# Substitutions in a minibinder against the ADD domain of rat DNMT3L

The target is the ADD domain of DNA (cytosine-5)-methyltransferase 3-like (DNMT3L) from Rattus norvegicus.

Target sequence: EVNVNQRNIEDICLCCGSLQVYAQHPLFEGGICAPCKDKFLETLFLYDEDGHQSYCTICCSGHTLFICESPDCTRCYCFECVDILVGPGTSERINAMACWVCFLCLPFSRSGLLQRRKKWRHQLKAFHDREGA

Starting minibinder sequence: SRIAEHERFIAYMERAVAEGRGLEALVAMLNERLRIVSELLRRVSSPEEDRAYRRIYRELYHLKKRAQRLHEAQQ

All structures and outcomes described here are computed, and none has been confirmed by experiment.

Step 1. E72R, in binder helix 3, is computed to be favorable and is carried forward. The glutamate only grazes target A98, whereas the arginine rests against it. Closer packing may contribute, as may the removal of a negative charge.

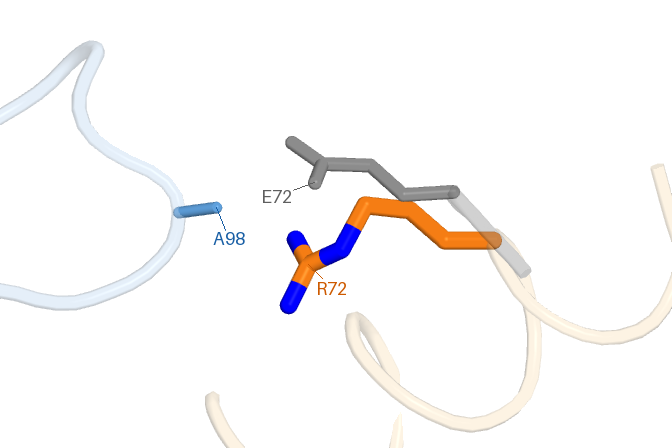
E72R beside target A98, with the old side chain in gray, the new one in orange and the target in blue. Throughout, dashed lines are the polar contacts of just the one model drawn; the text counts only contacts that most of the models share.

Step 2. Y57V, in helix 3, is computed to be strongly unfavorable against the running best and is discarded. The tyrosine lies against target T64 and L65 and hydrogen-bonds to the L65 backbone. With valine, the binder cannot be placed reliably, which suggests that a short aliphatic side chain lacks the reach and polar group needed here.

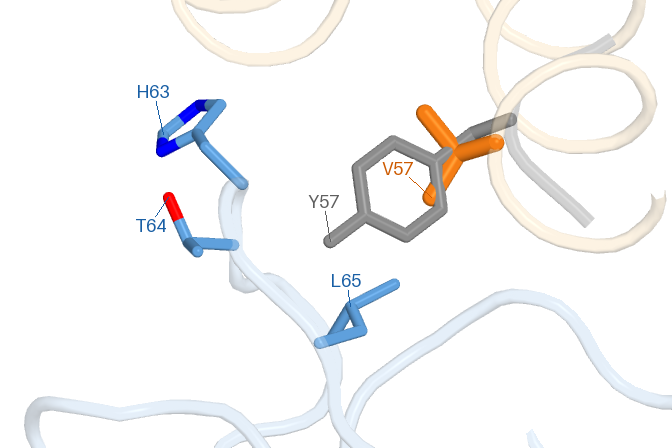
Y57V with target H63, T64 and L65.

Step 3. The helix 3 substitution D50A is computed to be unfavorable and is dropped. Alanine cannot keep the aspartate's hydrogen bond to target Y55, and binder S38 and R42 also lose their contacts around target H63 and T64. New interactions, including a salt bridge from binder R54 to target D48, apparently do not compensate.

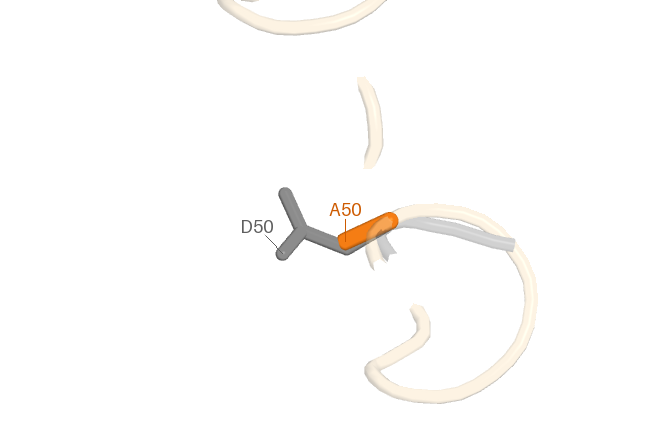
D50A, with the old binder laid onto the new pose.

Step 4. For K64L, in helix 3, the computed effect is neutral, so lysine stays. Here the lysine only brushes target N95, and leucine makes no lasting contact, so there seems little to lose. A new salt bridge between binder R42 and target E80 brings no net gain.

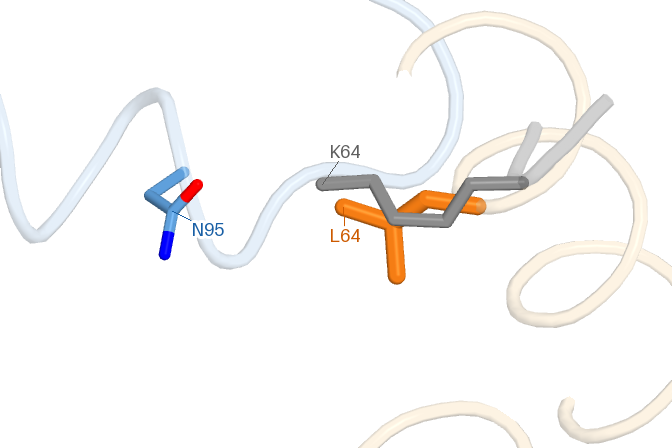
K64L near target N95.

Step 5. Together, I10V in helix 1 and Q68M in helix 3 are computed to be favorable, and both join the running best. Position 10 has no stable target contact in either form. Unlike the glutamine, M68 settles against target A96 and A98, whose methyl groups suit a flexible nonpolar chain. This packing is a plausible explanation, but neither substitution is tested alone.

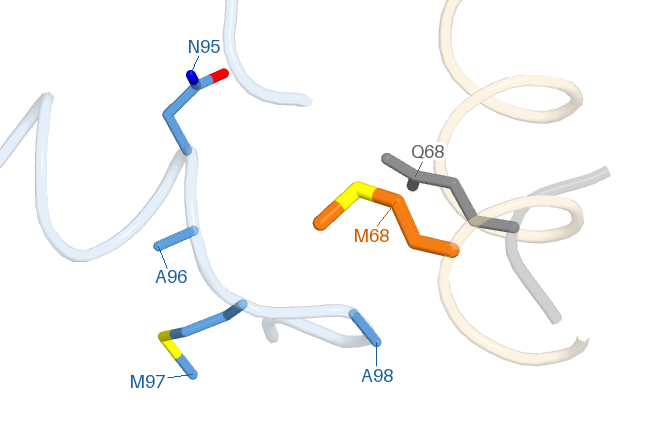
Q68M with target N95, A96, M97 and A98.

Step 6. N31Q, in helix 2, makes no appreciable computed difference and is not kept. The asparagine does not engage the target, and the longer glutamine just reaches target N95, probably too lightly to matter.

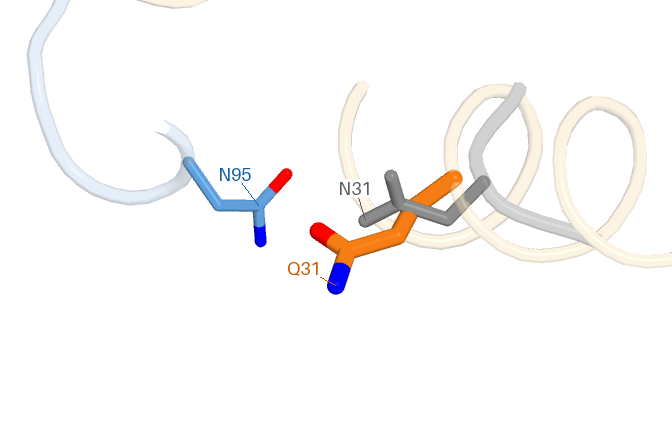
N31Q near target N95.

Step 7. R58L, in helix 3, is computed to be neutral, and the running best stands. The arginine forms salt bridges with target D48 and D50, hydrogen-bonds to S54 and lies against H52 and I67. The leucine variant binds in a different predicted pose, with L58 among the nonpolar target residues I12, L14, L85 and L113. The tie therefore compares different arrangements and does not show that leucine suits the acidic site.

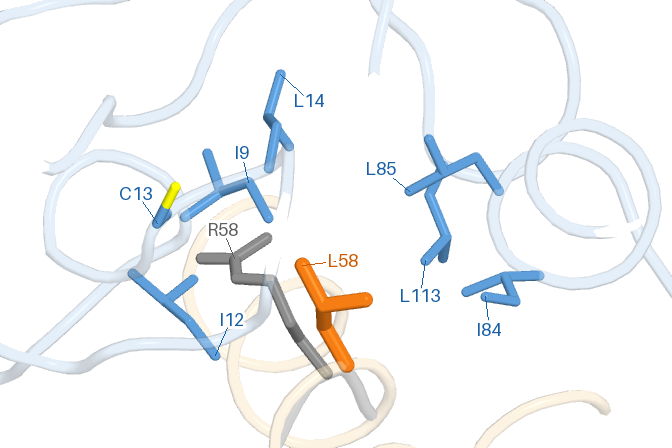
R58L with target I12, L14, L85 and L113, the old binder laid onto the new pose.

Step 8. Pairing A28R in helix 2 with S46D in a loop leaves the computed outcome essentially unchanged, and neither is retained. Both positions lack persistent target contacts before and after. Binder R55 gains a salt bridge to target D50, without evident benefit.

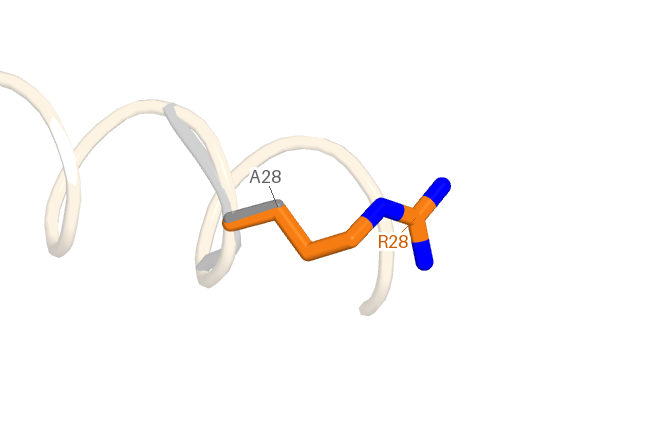
A28R on the binder.

Step 9. S38A in helix 2, combined with R58F in helix 3, is computed to be strongly unfavorable, and the pair is rejected. Alanine gives up the serine's hydrogen bonds to target T64 and the H63 backbone. The pose changes, and F58 meets target I12, L14, I84 and L85 instead of the arginine's acidic partners. Either loss of polar anchoring could contribute.

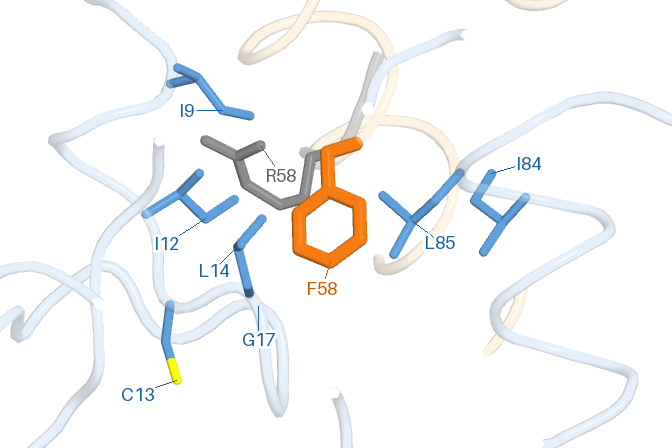
R58F with target I12, L14, I84 and L85, the old binder laid onto the new pose.

Step 10. R54I, in helix 3, is computed to be probably unfavorable and is set aside. The arginine lies along target S54 and Y55 and hydrogen-bonds to the backbones of S54 and G62. Isoleucine, which has no side-chain donor, touches target H63 instead, while binder S38 and L41 lose their hold on that histidine. The missing hydrogen bonds would be consistent with a penalty.

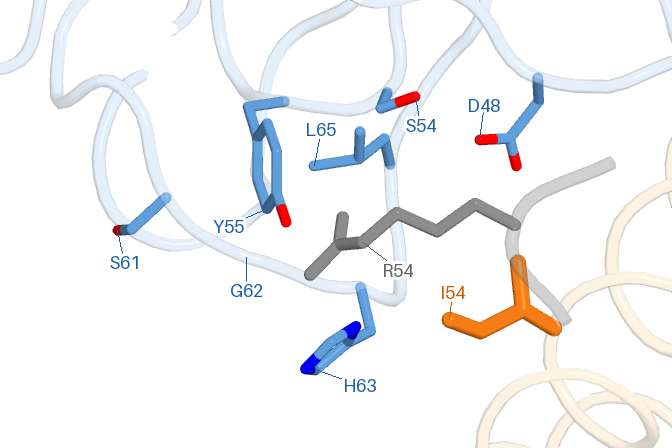
R54I with target S54, Y55, G62 and H63.

Step 11. A neutral result is computed for R51Y in helix 3, so arginine remains. The tyrosine packs against target D48, which the arginine hardly reaches. Binder R55 gains a salt bridge to target D50, but binder R58 loses its own to target D48, so gains and losses may cancel.

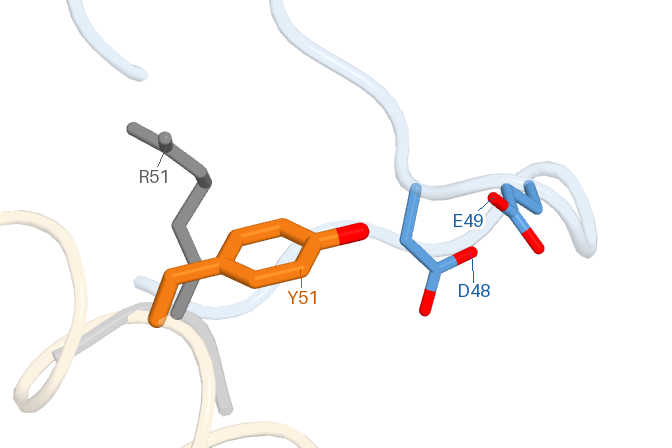
R51Y with target D48 and E49.

Step 12. R69M, in helix 3, is computed to be highly unfavorable and is discarded. The arginine pairs with target E69 and both packs against target A98 and hydrogen-bonds to its backbone. Uncharged methionine keeps none of this. Binder K65 takes up the salt bridge but loses its hydrogen bonds to the target I94 and N95 backbones, suggesting that the cost spreads to neighboring residues.

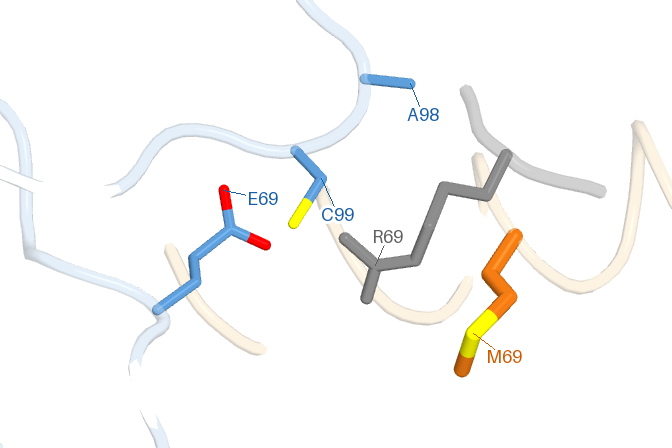
R69M with target E69, A98 and C99.

Step 13. At the same position, R69W is computed to be strongly unfavorable and is not adopted. Tryptophan preserves a hydrogen bond to the target A98 backbone but cannot form the salt bridge to target E69, which again passes to binder K65. Taken with the methionine result, this points to a need for positive charge at binder position 69.

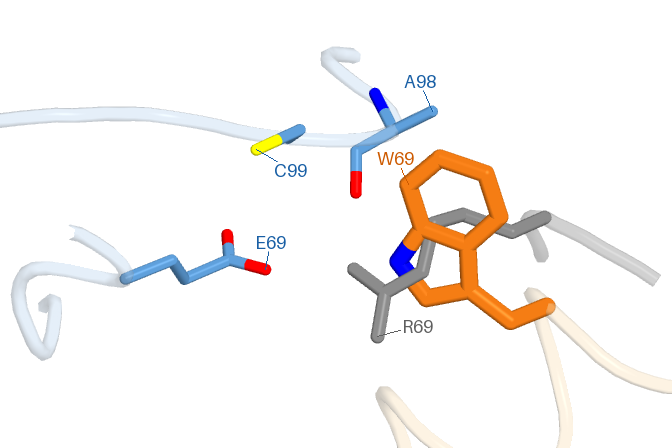
R69W with target E69, A98 and C99.

Step 14. The helix 3 pair Y61F and R69W carries a large unfavorable computed effect and is dropped. Binder Y61 normally rests on target F66 and I67 and hydrogen-bonds to the I67 backbone, but this variant yields no dependable pose. Because R69W is already very costly alone, the effect of removing the tyrosine hydroxyl remains uncertain.

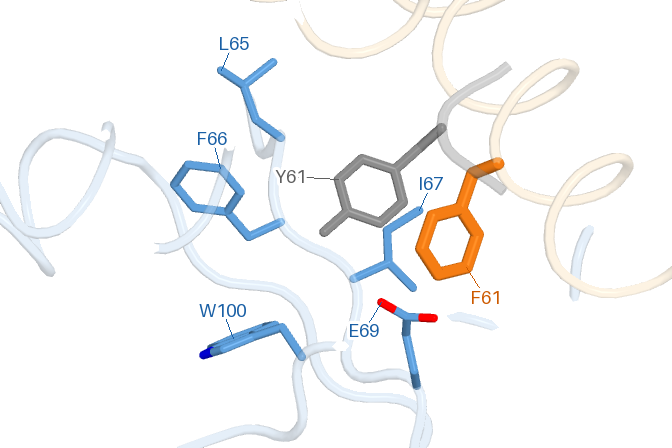
Y61F with target L65, F66, I67, E69 and W100.

Step 15. R42N in helix 2 and R51D in helix 3 are jointly computed to be strongly unfavorable, and neither is kept. N42 retains the packing against target H63 and adds a hydrogen bond, while D51 loses a marginal contact with target D48. The bond from binder D50 to target Y55 also disappears. Repulsion between the new aspartate and target D48 is possible, although the substitutions are not separated.

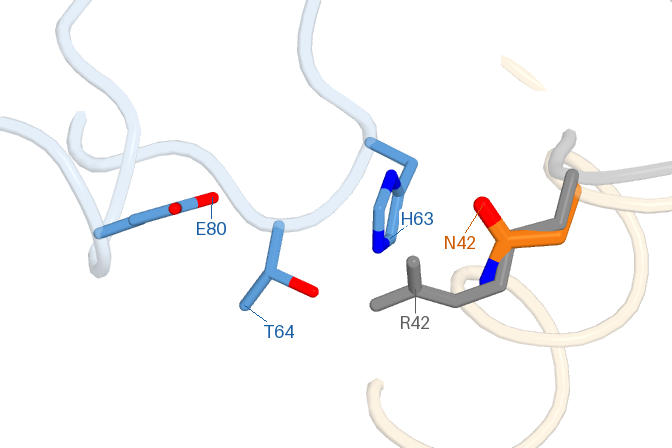
R42N with target H63, T64 and E80.

Step 16. Introducing Y61W and K65L into helix 3 is computed to be highly unfavorable, leaving the running best unchanged. W61 still covers target F66 and I67, and L65 still meets target E69 and A98. However, the tyrosine's hydrogen bond to the target I67 backbone is lost, as are the lysine's to the I94, N95 and M97 backbones. Binder M68 also leaves target A96 and A98. Packing alone seems insufficient, though the cost cannot be assigned to either substitution.

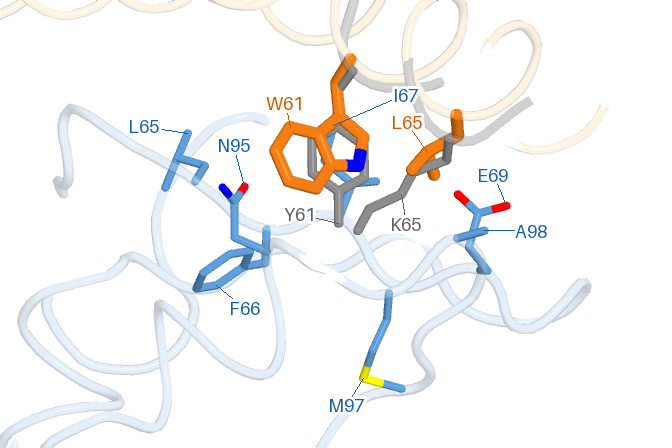
Y61W and K65L with target F66, I67, E69, N95, M97 and A98.

Step 17. L41Q, in helix 2, is computed to be unfavorable and is rejected. Glutamine keeps the leucine's contact with target H63 and adds a hydrogen bond to the target G62 backbone. Yet binder S38, D50 and R54 lose hydrogen bonds to target H63, Y55 and S54, respectively. The new polar group appears to disturb more than it adds.

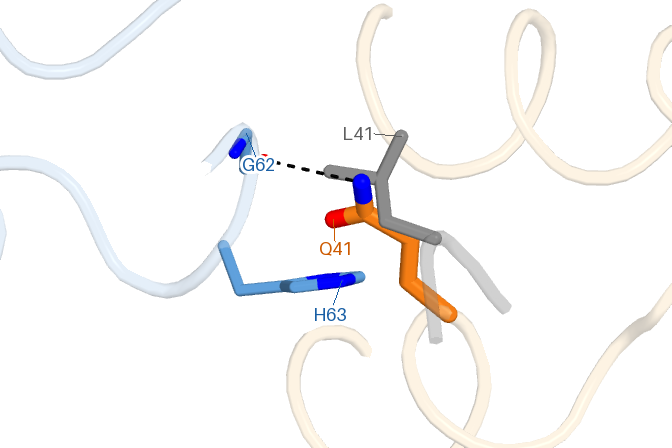
L41Q with target G62 and H63.

Step 18. R72L, in helix 3, is computed to be favorable and is carried forward. In the running best, the arginine lies against target A98 and hydrogen-bonds to the target A96 backbone, whereas leucine only skims A98. These contacts do not explain the improvement.

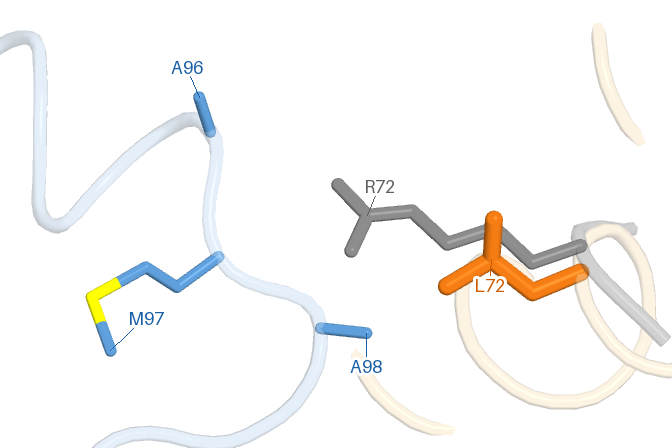
R72L with target A96, M97 and A98.

The best design overall carries I10V, Q68M and E72L relative to the start. It is computed to be far more favorable than the starting design, and its interface is predicted with confidence.

Final sequence: SRIAEHERFVAYMERAVAEGRGLEALVAMLNERLRIVSELLRRVSSPEEDRAYRRIYRELYHLKKRAMRLHLAQQ

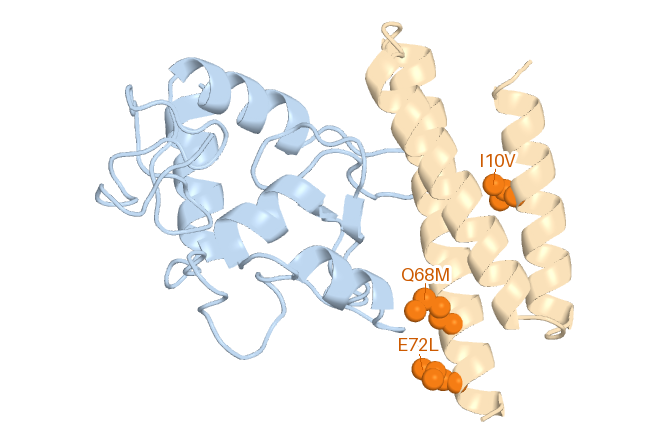
The final complex, with the target in pale blue, the binder in pale orange and side chains that differ from the start as orange spheres.

The predictions favor an interface carried by binder helix 3, with side chains that combine packing with hydrogen bonds to the target backbone. Tyrosines at 57 and 61 do this along the target strand from L65 to I67, as does R54 around target S54 and G62, and K65 around target I94 to A98. Arginine is preferred at 69, opposite target E69, and arginine at 58 preserves the pose facing target D48 and D50. Binder D50 supplies a hydrogen bond to target Y55, while in helix 2 the small polar S38 and nonpolar L41 support the contact at target H63.

The predictions also favor leucine at 72 and, with the caveat that it arrives alongside I10V, methionine at 68 against target A96 and A98. They argue against valine at 57, an uncharged residue at 69, alanine at 50, glutamine at 41 and probably isoleucine at 54. More generally, they discourage trading the central hydrogen bonds and salt bridges for hydrophobic bulk.